Side-chain swaps in a minibinder against a YbaK domain protein

The site on this target, a YbaK/aminoacyl-tRNA synthetase-associated domain-containing protein from Eubacteriales, poses a mixed chemical problem. Much of it is loop, with nonpolar side chains lying among basic residues and backbone groups, so a binder must cover greasy surface while compensating polar groups for the water they lose. All structures and binding outcomes here are computed predictions, and none comes from an experiment.

Target sequence: MSNKARVLKHLQALSIPCEVYEHPAVFTMEECLALPYAAPDVTFCKNILLCNRQLTAFYLYVTLPDKPFRTADTSKLLHSSRLSFAPSECLPTMLGLESGSLSPLGLWFDEEKRIQLVFDHDVKREGRIAFHPCDNTATVVFAQEVFWTQVVPTLGHEPIWL

Starting binder, 65 residues: SKYDFTEEEWEDAKEELIDQVKYEMGPSGGPFPKDEKEARKKAEKIWKKFKNPKDLYEYIDENYQ

Folding the sequences together gives this model.
Amino acid sequence: MSNKARVLKHLQALSIPCEVYEHPAVFTMEECLALPYAAPDVTFCKNILLCNRQLTAFYLYVTLPDKPFRTADTSKLLHSSRLSFAPSECLPTMLGLESGSLSPLGLWFDEEKRIQLVFDHDVKREGRIAFHPCDNTATVVFAQEVFWTQVVPTLGHEPIWL
Amino acid sequence: SKYDFTEEEWEDAKEELIDQVKYEMGPSGGPFPKDEKEARKKAEKIWKKFKNPKDLYEYIDENYQ
Repeated sequence: MSNKARVLKHLQALSIPCEVYEHPAVFTMEECLALPYAAPDVTFCKNILLCNRQLTAFYLYVTLPDKPFRTADTSKLLHSSRLSFAPSECLPTMLGLESGSLSPLGLWFDEEKRIQLVFDHDVKREGRIAFHPCDNTATVVFAQEVFWTQVVPTLGHEPIWL
Repeated sequence: SKYDFTEEEWEDAKEELIDQVKYEMGPSGGPFPKDEKEARKKAEKIWKKFKNPKDLYEYIDENYQ
């Protein structure tokens, strides 16, 4: 079963209301923001896998695409040694994902709970919020309230807020 | 001393630049472009222009934030 199918089936099984849009693969935030459903009230996020040098601690950091970000500052806020972007092979080995498909929705498949979920406080706003269903050929859009109250509690990872 | 920079401070600044280049190039749903080596090459060309990590951090703030 494809990652997209796994995610969408899981959303359906949980009866979570959402809109699903199919599109050609997107590889940059600019391409995501050019999609026809990218309305002003839809928050798109950057989803970044961070790790320490020893590869013993991992963080899925969800932030706004145009917000300034430094791994050194994030490391200090998380009380971690220096973090950096995880090597690209971590996506398939830890989550079964390909590059460009990282999503908080992938945490349903982090059975060992190896990844800590981290949100920048600015991603929580009014309107809607969008994520790939672990596949960069589709986008799932939630009402913000639905994402925070119905999706996040099911991920099995208590979020850290920065 | 405050006029000298450790190897660790330099490596931190270089790694931050690499991550910022990846961030600019990267997709919404993943850490990296198809060719991570490309991001490192771009970053290397940039950091070679600087003699200390403070100036490199200032460059990052001006160009990637």

Each candidate is made from the template, meaning the best design so far, and compared with it. Swaps always refer to the binder.

Candidate 1. K22I and S28P together are predicted to improve binding greatly. The starting design has no reliable docked position, whereas now Ile22 in helix 1 rests against target Phe85. In the following loop, Pro28 meets target Met29, Cys32 and His132, and its backbone hydrogen-bonds to target Asn47. Nonpolar packing and a stiffer loop may both contribute. This candidate becomes the template.

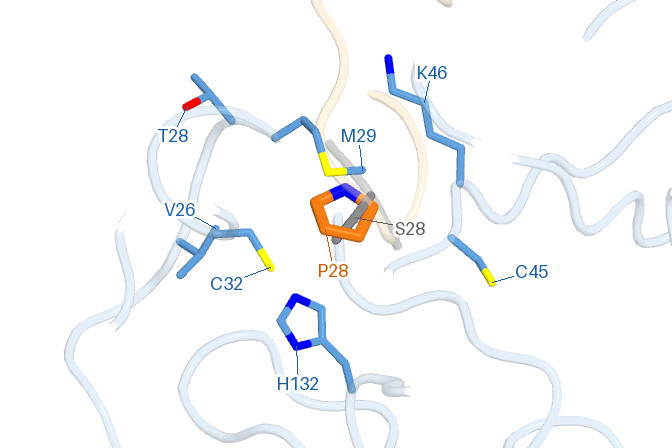
S28P near target Met29, Cys32 and His132, with the old side chain gray, the new one orange and target residues blue. Dashes in these pictures mark polar contacts in a single prediction; some don't hold up in repeat predictions, and the text doesn't count them.

Candidate 2. P27T leaves predicted affinity essentially unchanged. Loop residue Pro27 lies against target Thr28, and threonine keeps that contact while adding target Phe27. The ring seems dispensable here, but the template stays.

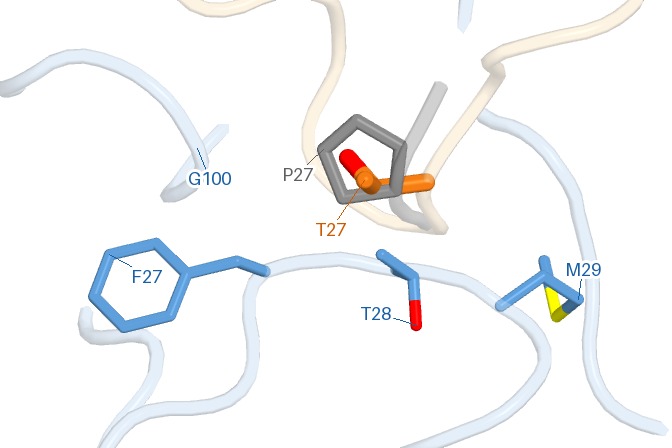
P27T beside target Phe27 and Thr28.

Candidate 3. With P33Q, the modelled interaction is about as strong as before. Either residue at this helix 2 position only grazes target Ser88 and Ser99, which may explain the tolerance. Binder Glu16 loses a hydrogen bond to target Ala72 without evident cost. The swap is not kept.

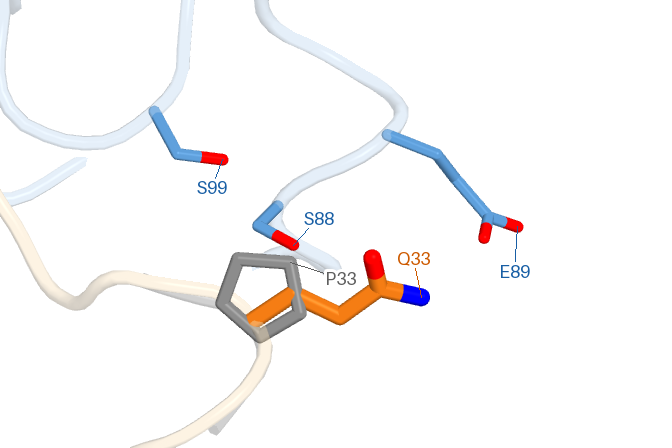
P33Q near target Ser88, Glu89 and Ser99.

Candidate 4. D19P is predicted to impair binding severely. Asp19 in helix 1 fits against target Thr71, Ser84 and Phe85 and hydrogen-bonds to the Phe85 backbone, while the variant cannot be placed reliably. Proline cannot make that bond and probably also distorts the helix.

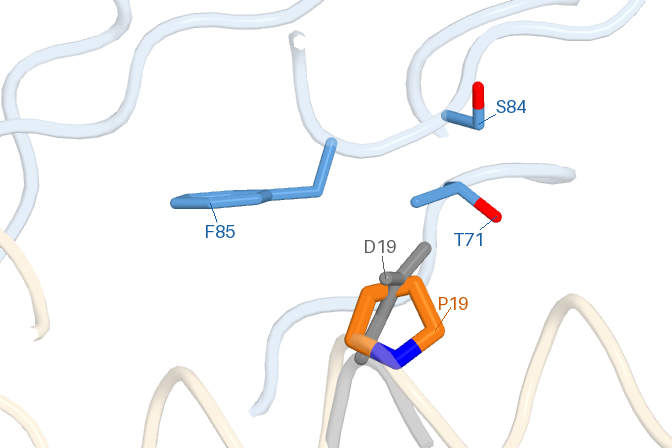
D19P with target Thr71, Ser84 and Phe85.

Candidate 5. Predicted affinity decreases with E16I. Glu16 in helix 1 forms a salt bridge with target Arg82 and hydrogen-bonds to target Thr71 and Ala72. Isoleucine can do neither and finds no lasting contact. New contacts from binder Gly26 and Pro27 apparently fail to compensate.

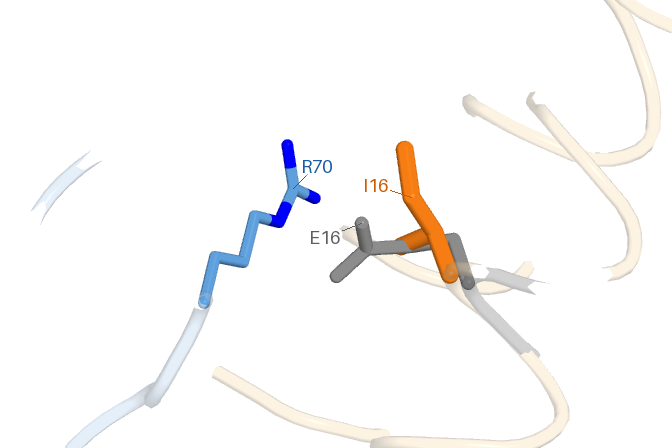
E16I near target Arg70, with the old binder laid onto the new pose.

Candidate 6. The modelled interface deteriorates sharply with P28Q and G30K, and no dependable bound arrangement remains. Glutamine may forfeit the compact fit of Pro28, while lysine may crowd the loop where Gly30 skirts target Asn47 and Gly100. Their effects cannot be separated.

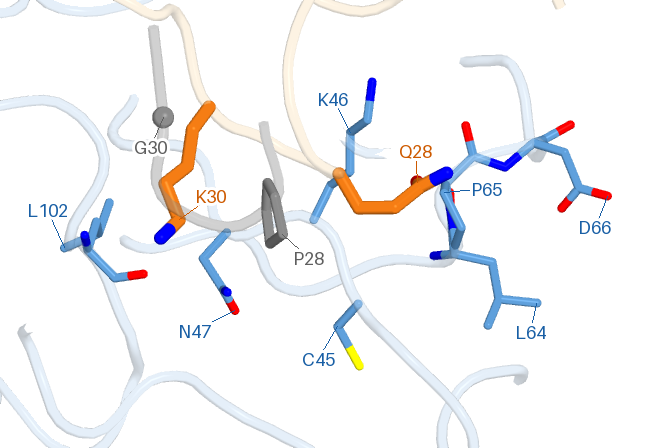
P28Q and G30K laid onto the earlier design's pose, near target Cys45, Lys46 and Asn47.

Candidate 7. For I22R with F32Y, predicted affinity is lower. Arg22 still touches target Phe85 and adds a hydrogen bond to the target Ala86 backbone. Loop residue Tyr32 keeps the packing of Phe32 against target Phe27, Ser99 and Gly100 and bonds to target Asn136. These gains do not explain the result, though stripping water from the new polar groups may be costly.

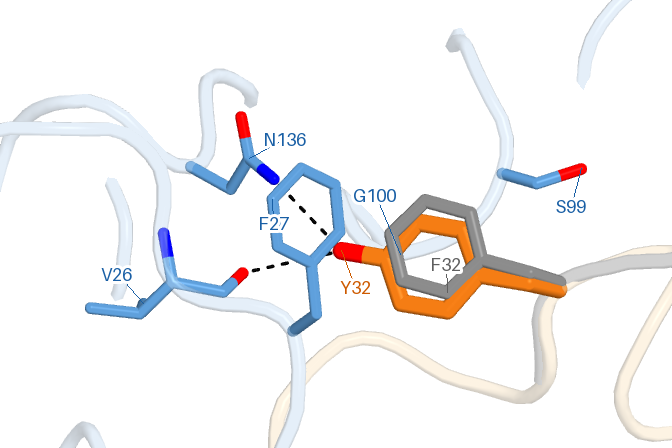
F32Y among target Phe27, Ser99, Gly100 and Asn136.

Candidate 8. G30S and F32Q make the modelled interaction weaker. Ser30 makes only glancing contacts, and Gln32 trades packing against target Gly100 for hydrogen bonds to target Ser99. Binder Gly29 loses its backbone bond to target Ser101, and binder Tyr23 loses target Thr63 and Leu64, suggesting that the loop and adjoining helix sit less well.

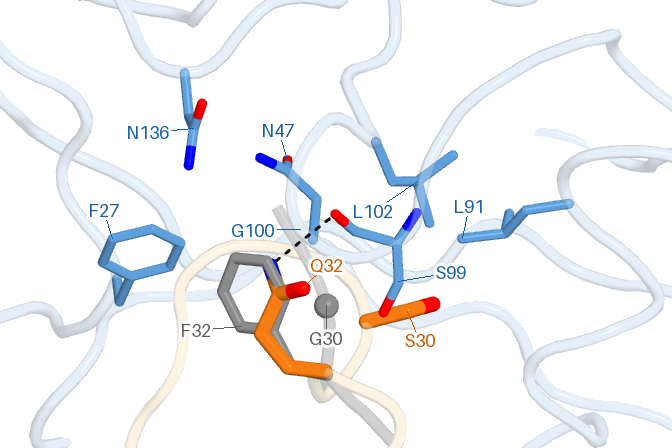
G30S and F32Q near target Phe27, Asn47, Ser99 and Gly100.

Candidate 9. P28Y alone lowers predicted affinity steeply. Tyrosine keeps proline's packing partners and also reaches target Phe44, Cys45 and Ala130, but the backbone hydrogen bonds to target Asn47 disappear. Proline's shape and backbone restraint probably matter more than added contact area.

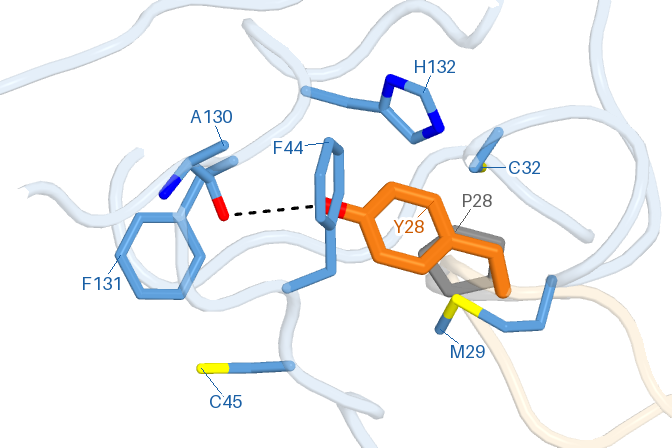
P28Y among target Met29, Phe44, Cys45, Ala130 and His132.

Candidate 10. Together, D19K and F32D are predicted to impair binding greatly, leaving no convincing complex. Lysine reverses the charge of the side chain that bonds to the target Phe85 backbone, and aspartate puts a charge where an aromatic ring meets target Phe27. Either could be responsible.

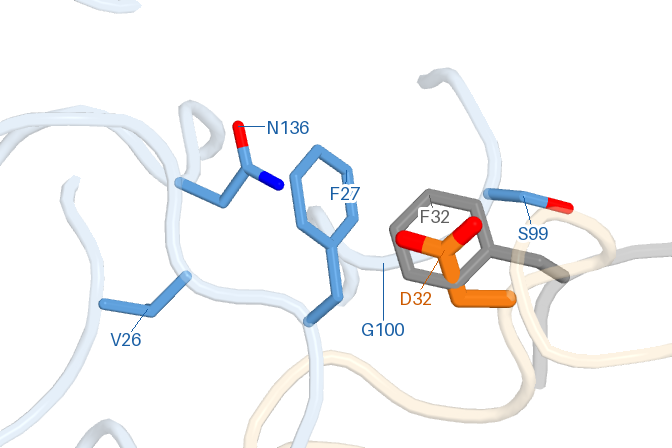
F32D near target Phe27, Ser99 and Gly100.

Candidate 11. The modelled interface improves greatly with D35Q. Asp35 in helix 2 has no persistent partner, whereas glutamine hydrogen-bonds to the target Phe27 backbone, plausibly because it is longer and can donate a hydrogen bond. Binder Gln20 and Ile60 also gain contacts with target Arg70. This candidate is the new template.

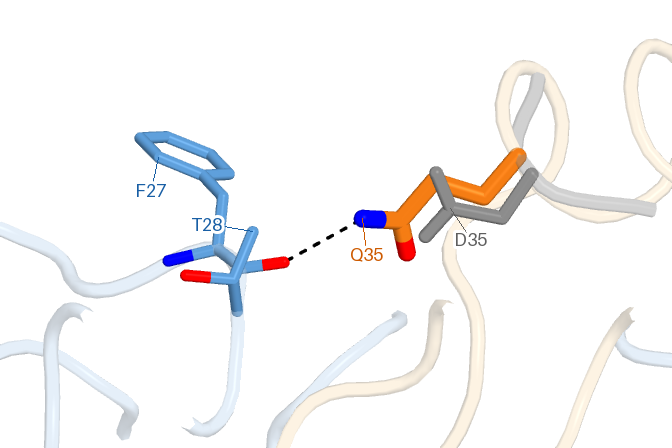
D35Q beside target Phe27 and Thr28.

Candidate 12. With E11K and D12E in helix 1, the modelled interaction gets weaker. Lys11 loses a faint contact with target Arg53. Glu12 remains against target Arg82 but lacks the salt bridges that Asp12 makes to both arginines. Binder Glu16 also loses contacts with target Arg70 and Thr71, so the cost may be spread along the helix.

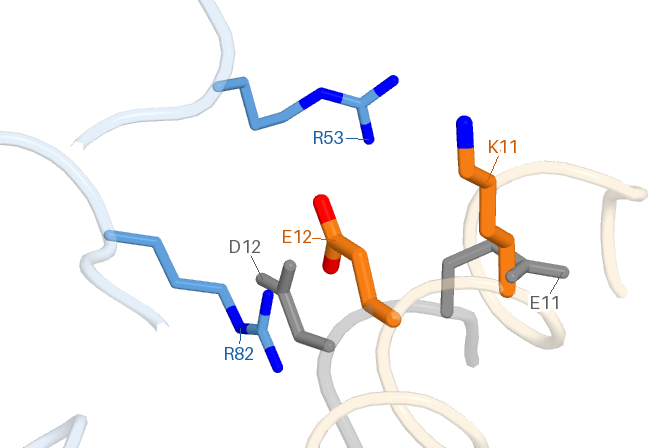
E11K and D12E with target Arg53 and Arg82.

Candidate 13. D12W makes no appreciable difference to predicted affinity. Tryptophan replaces the salt bridges with packing against target Arg53 and Arg82. Aromatic rings pair well with arginine, so one interaction may stand in for the other. The template keeps Asp12.

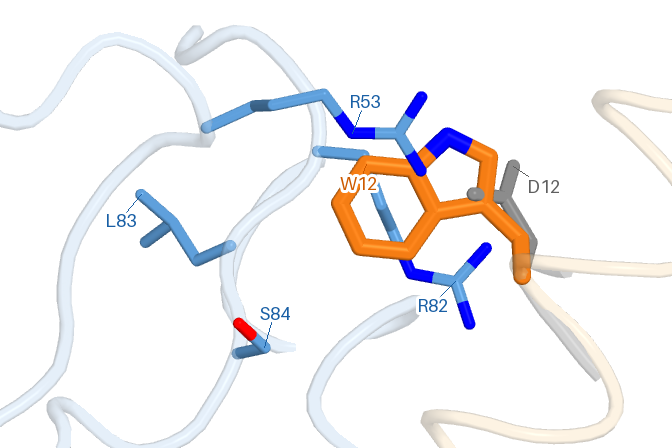
D12W beside target Arg53 and Arg82.

Candidate 14. Predicted affinity is much lower with D12E and P28F. Glu12 loses the salt bridges and hardly reaches target Arg82. Phe28 retains the backbone bonds to target Asn47 and adds target Phe44, Cys45 and Phe131. Keeping those bonds is evidently not enough, although neither swap can be blamed alone.

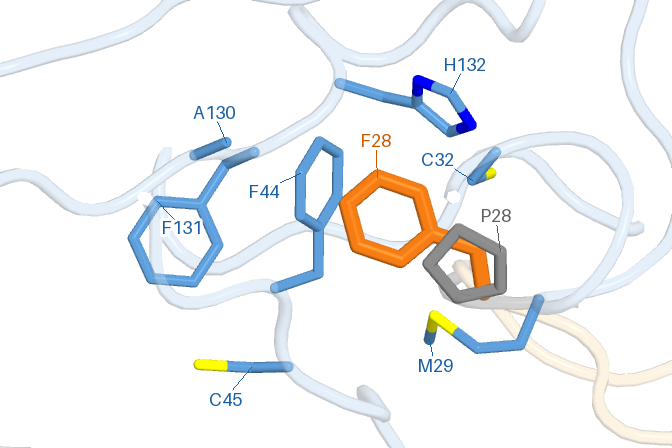
P28F among target Met29, Phe44, Cys45 and Phe131.

Candidate 15. With E15D and F32N, predicted affinity increases. In helix 1, Asp15 gives up the packing of Glu15 against target Ser84 and merely brushes target Arg53. Asn32 replaces aromatic packing with light touches on target Phe27, Ser88 and Ser99. Binder Tyr23 gains packing against target Lys67, but the contacts offer no clear explanation. Both swaps enter the template.

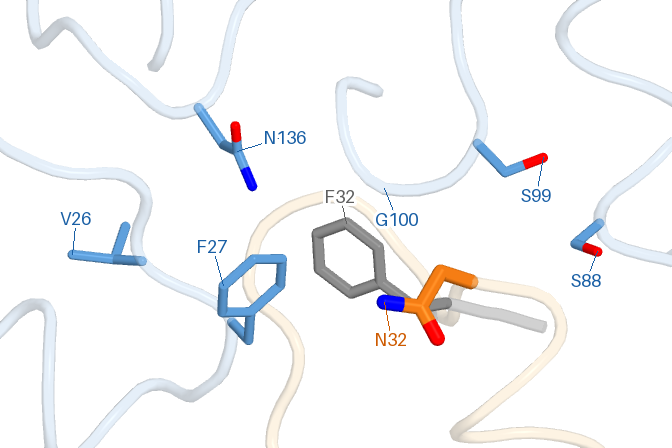
F32N near target Phe27, Ser88 and Ser99.

Candidate 16. D12K and P28S make the modelled interaction much weaker. Lys12 loses the salt bridges and sets a positive charge against target Arg82, while binder Glu16 loses contacts with target Arg70 and Thr71. Ser28 gains hydrogen bonds to target Phe27 and His132 but loses target Met29 and the bond to the target Asn47 backbone. Repulsion and a looser loop are both plausible causes.

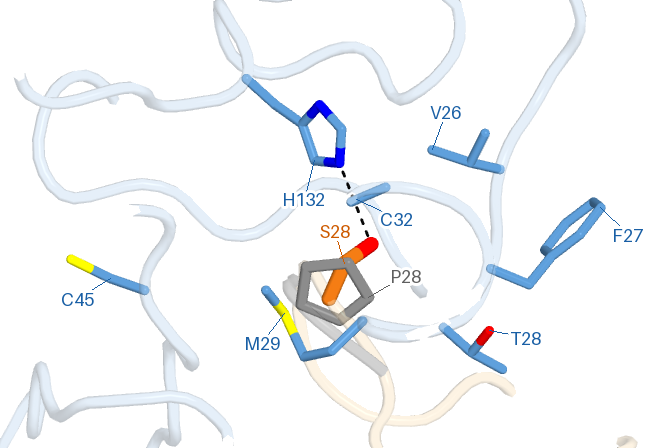
P28S near target Phe27, Thr28, Met29 and His132.

Candidate 17. The modelled interface deteriorates markedly with P31G and Q65N. Loop residue Gly31, like proline, only skims the target, and terminal Asn65 keeps contact with target Pro68 and Arg70 while adding a bond to target Asp66. These contacts explain little. Glycine may loosen the loop, and elsewhere binder Tyr23 and Pro28 lose target Lys67 and Thr28, respectively.

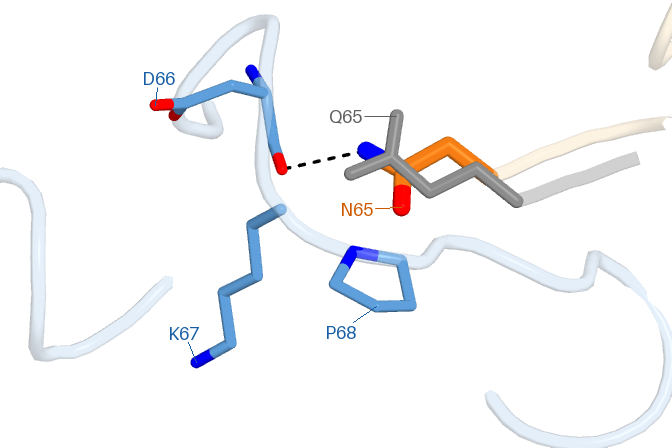
Q65N beside target Asp66, Lys67 and Pro68.

Candidate 18. E11Q with D19F brings a large decrease in predicted affinity. Gln11 loses a marginal contact with target Arg53. Phe19 reaches target Leu50 and Phe69 but cannot hydrogen-bond to the target Phe85 backbone, and binder Asp12 and Glu16 lose contacts too. The missing bond is a likely cause, though this pair does not isolate it.

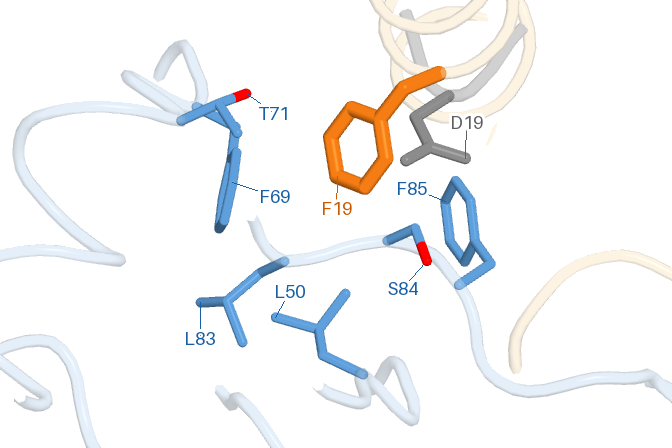
D19F among target Leu50, Phe69, Ser84 and Phe85.

The best design overall is candidate 15, which carries E15D, K22I, S28P, F32N and D35Q and has far higher predicted affinity than the start.

Final sequence: SKYDFTEEEWEDAKDELIDQVIYEMGPPGGPNPKQEKEARKKAEKIWKKFKNPKDLYEYIDENYQ

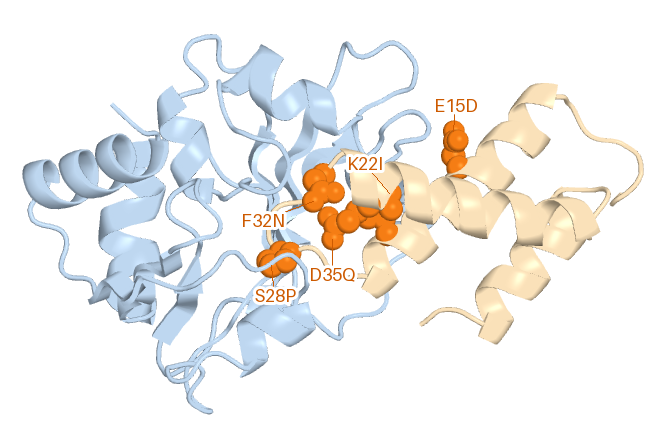
The final complex, with the target pale blue, the binder pale orange and side chains that differ from the start as orange spheres.

The predictions favor a binder whose first helix combines polar anchors with nonpolar packing. Glu16 serves target Thr71, Ala72 and Arg82, Asp19 bonds to the target Phe85 backbone, and Ile22 and the aromatic Tyr23, which is never varied, cover that same phenylalanine. Facing target Arg53 and Arg82, binder position 12 accepts aspartate or tryptophan.

Beyond that helix, they favor compact Pro28, with Gly29 and Gly30 presenting backbone to target Asn47, Ser101 and Leu102, probably helped by Pro31. Binder position 35 does best with glutamine reaching the target Phe27 backbone. Positions 27 and 33 tolerate the swaps tried, and position 32 need not be aromatic, at least alongside Asp15. The predictions argue against removing the acids at 16 and 19 or replacing Pro28, even to gain contacts, and, more tentatively, against putting positive charge near the target's arginines.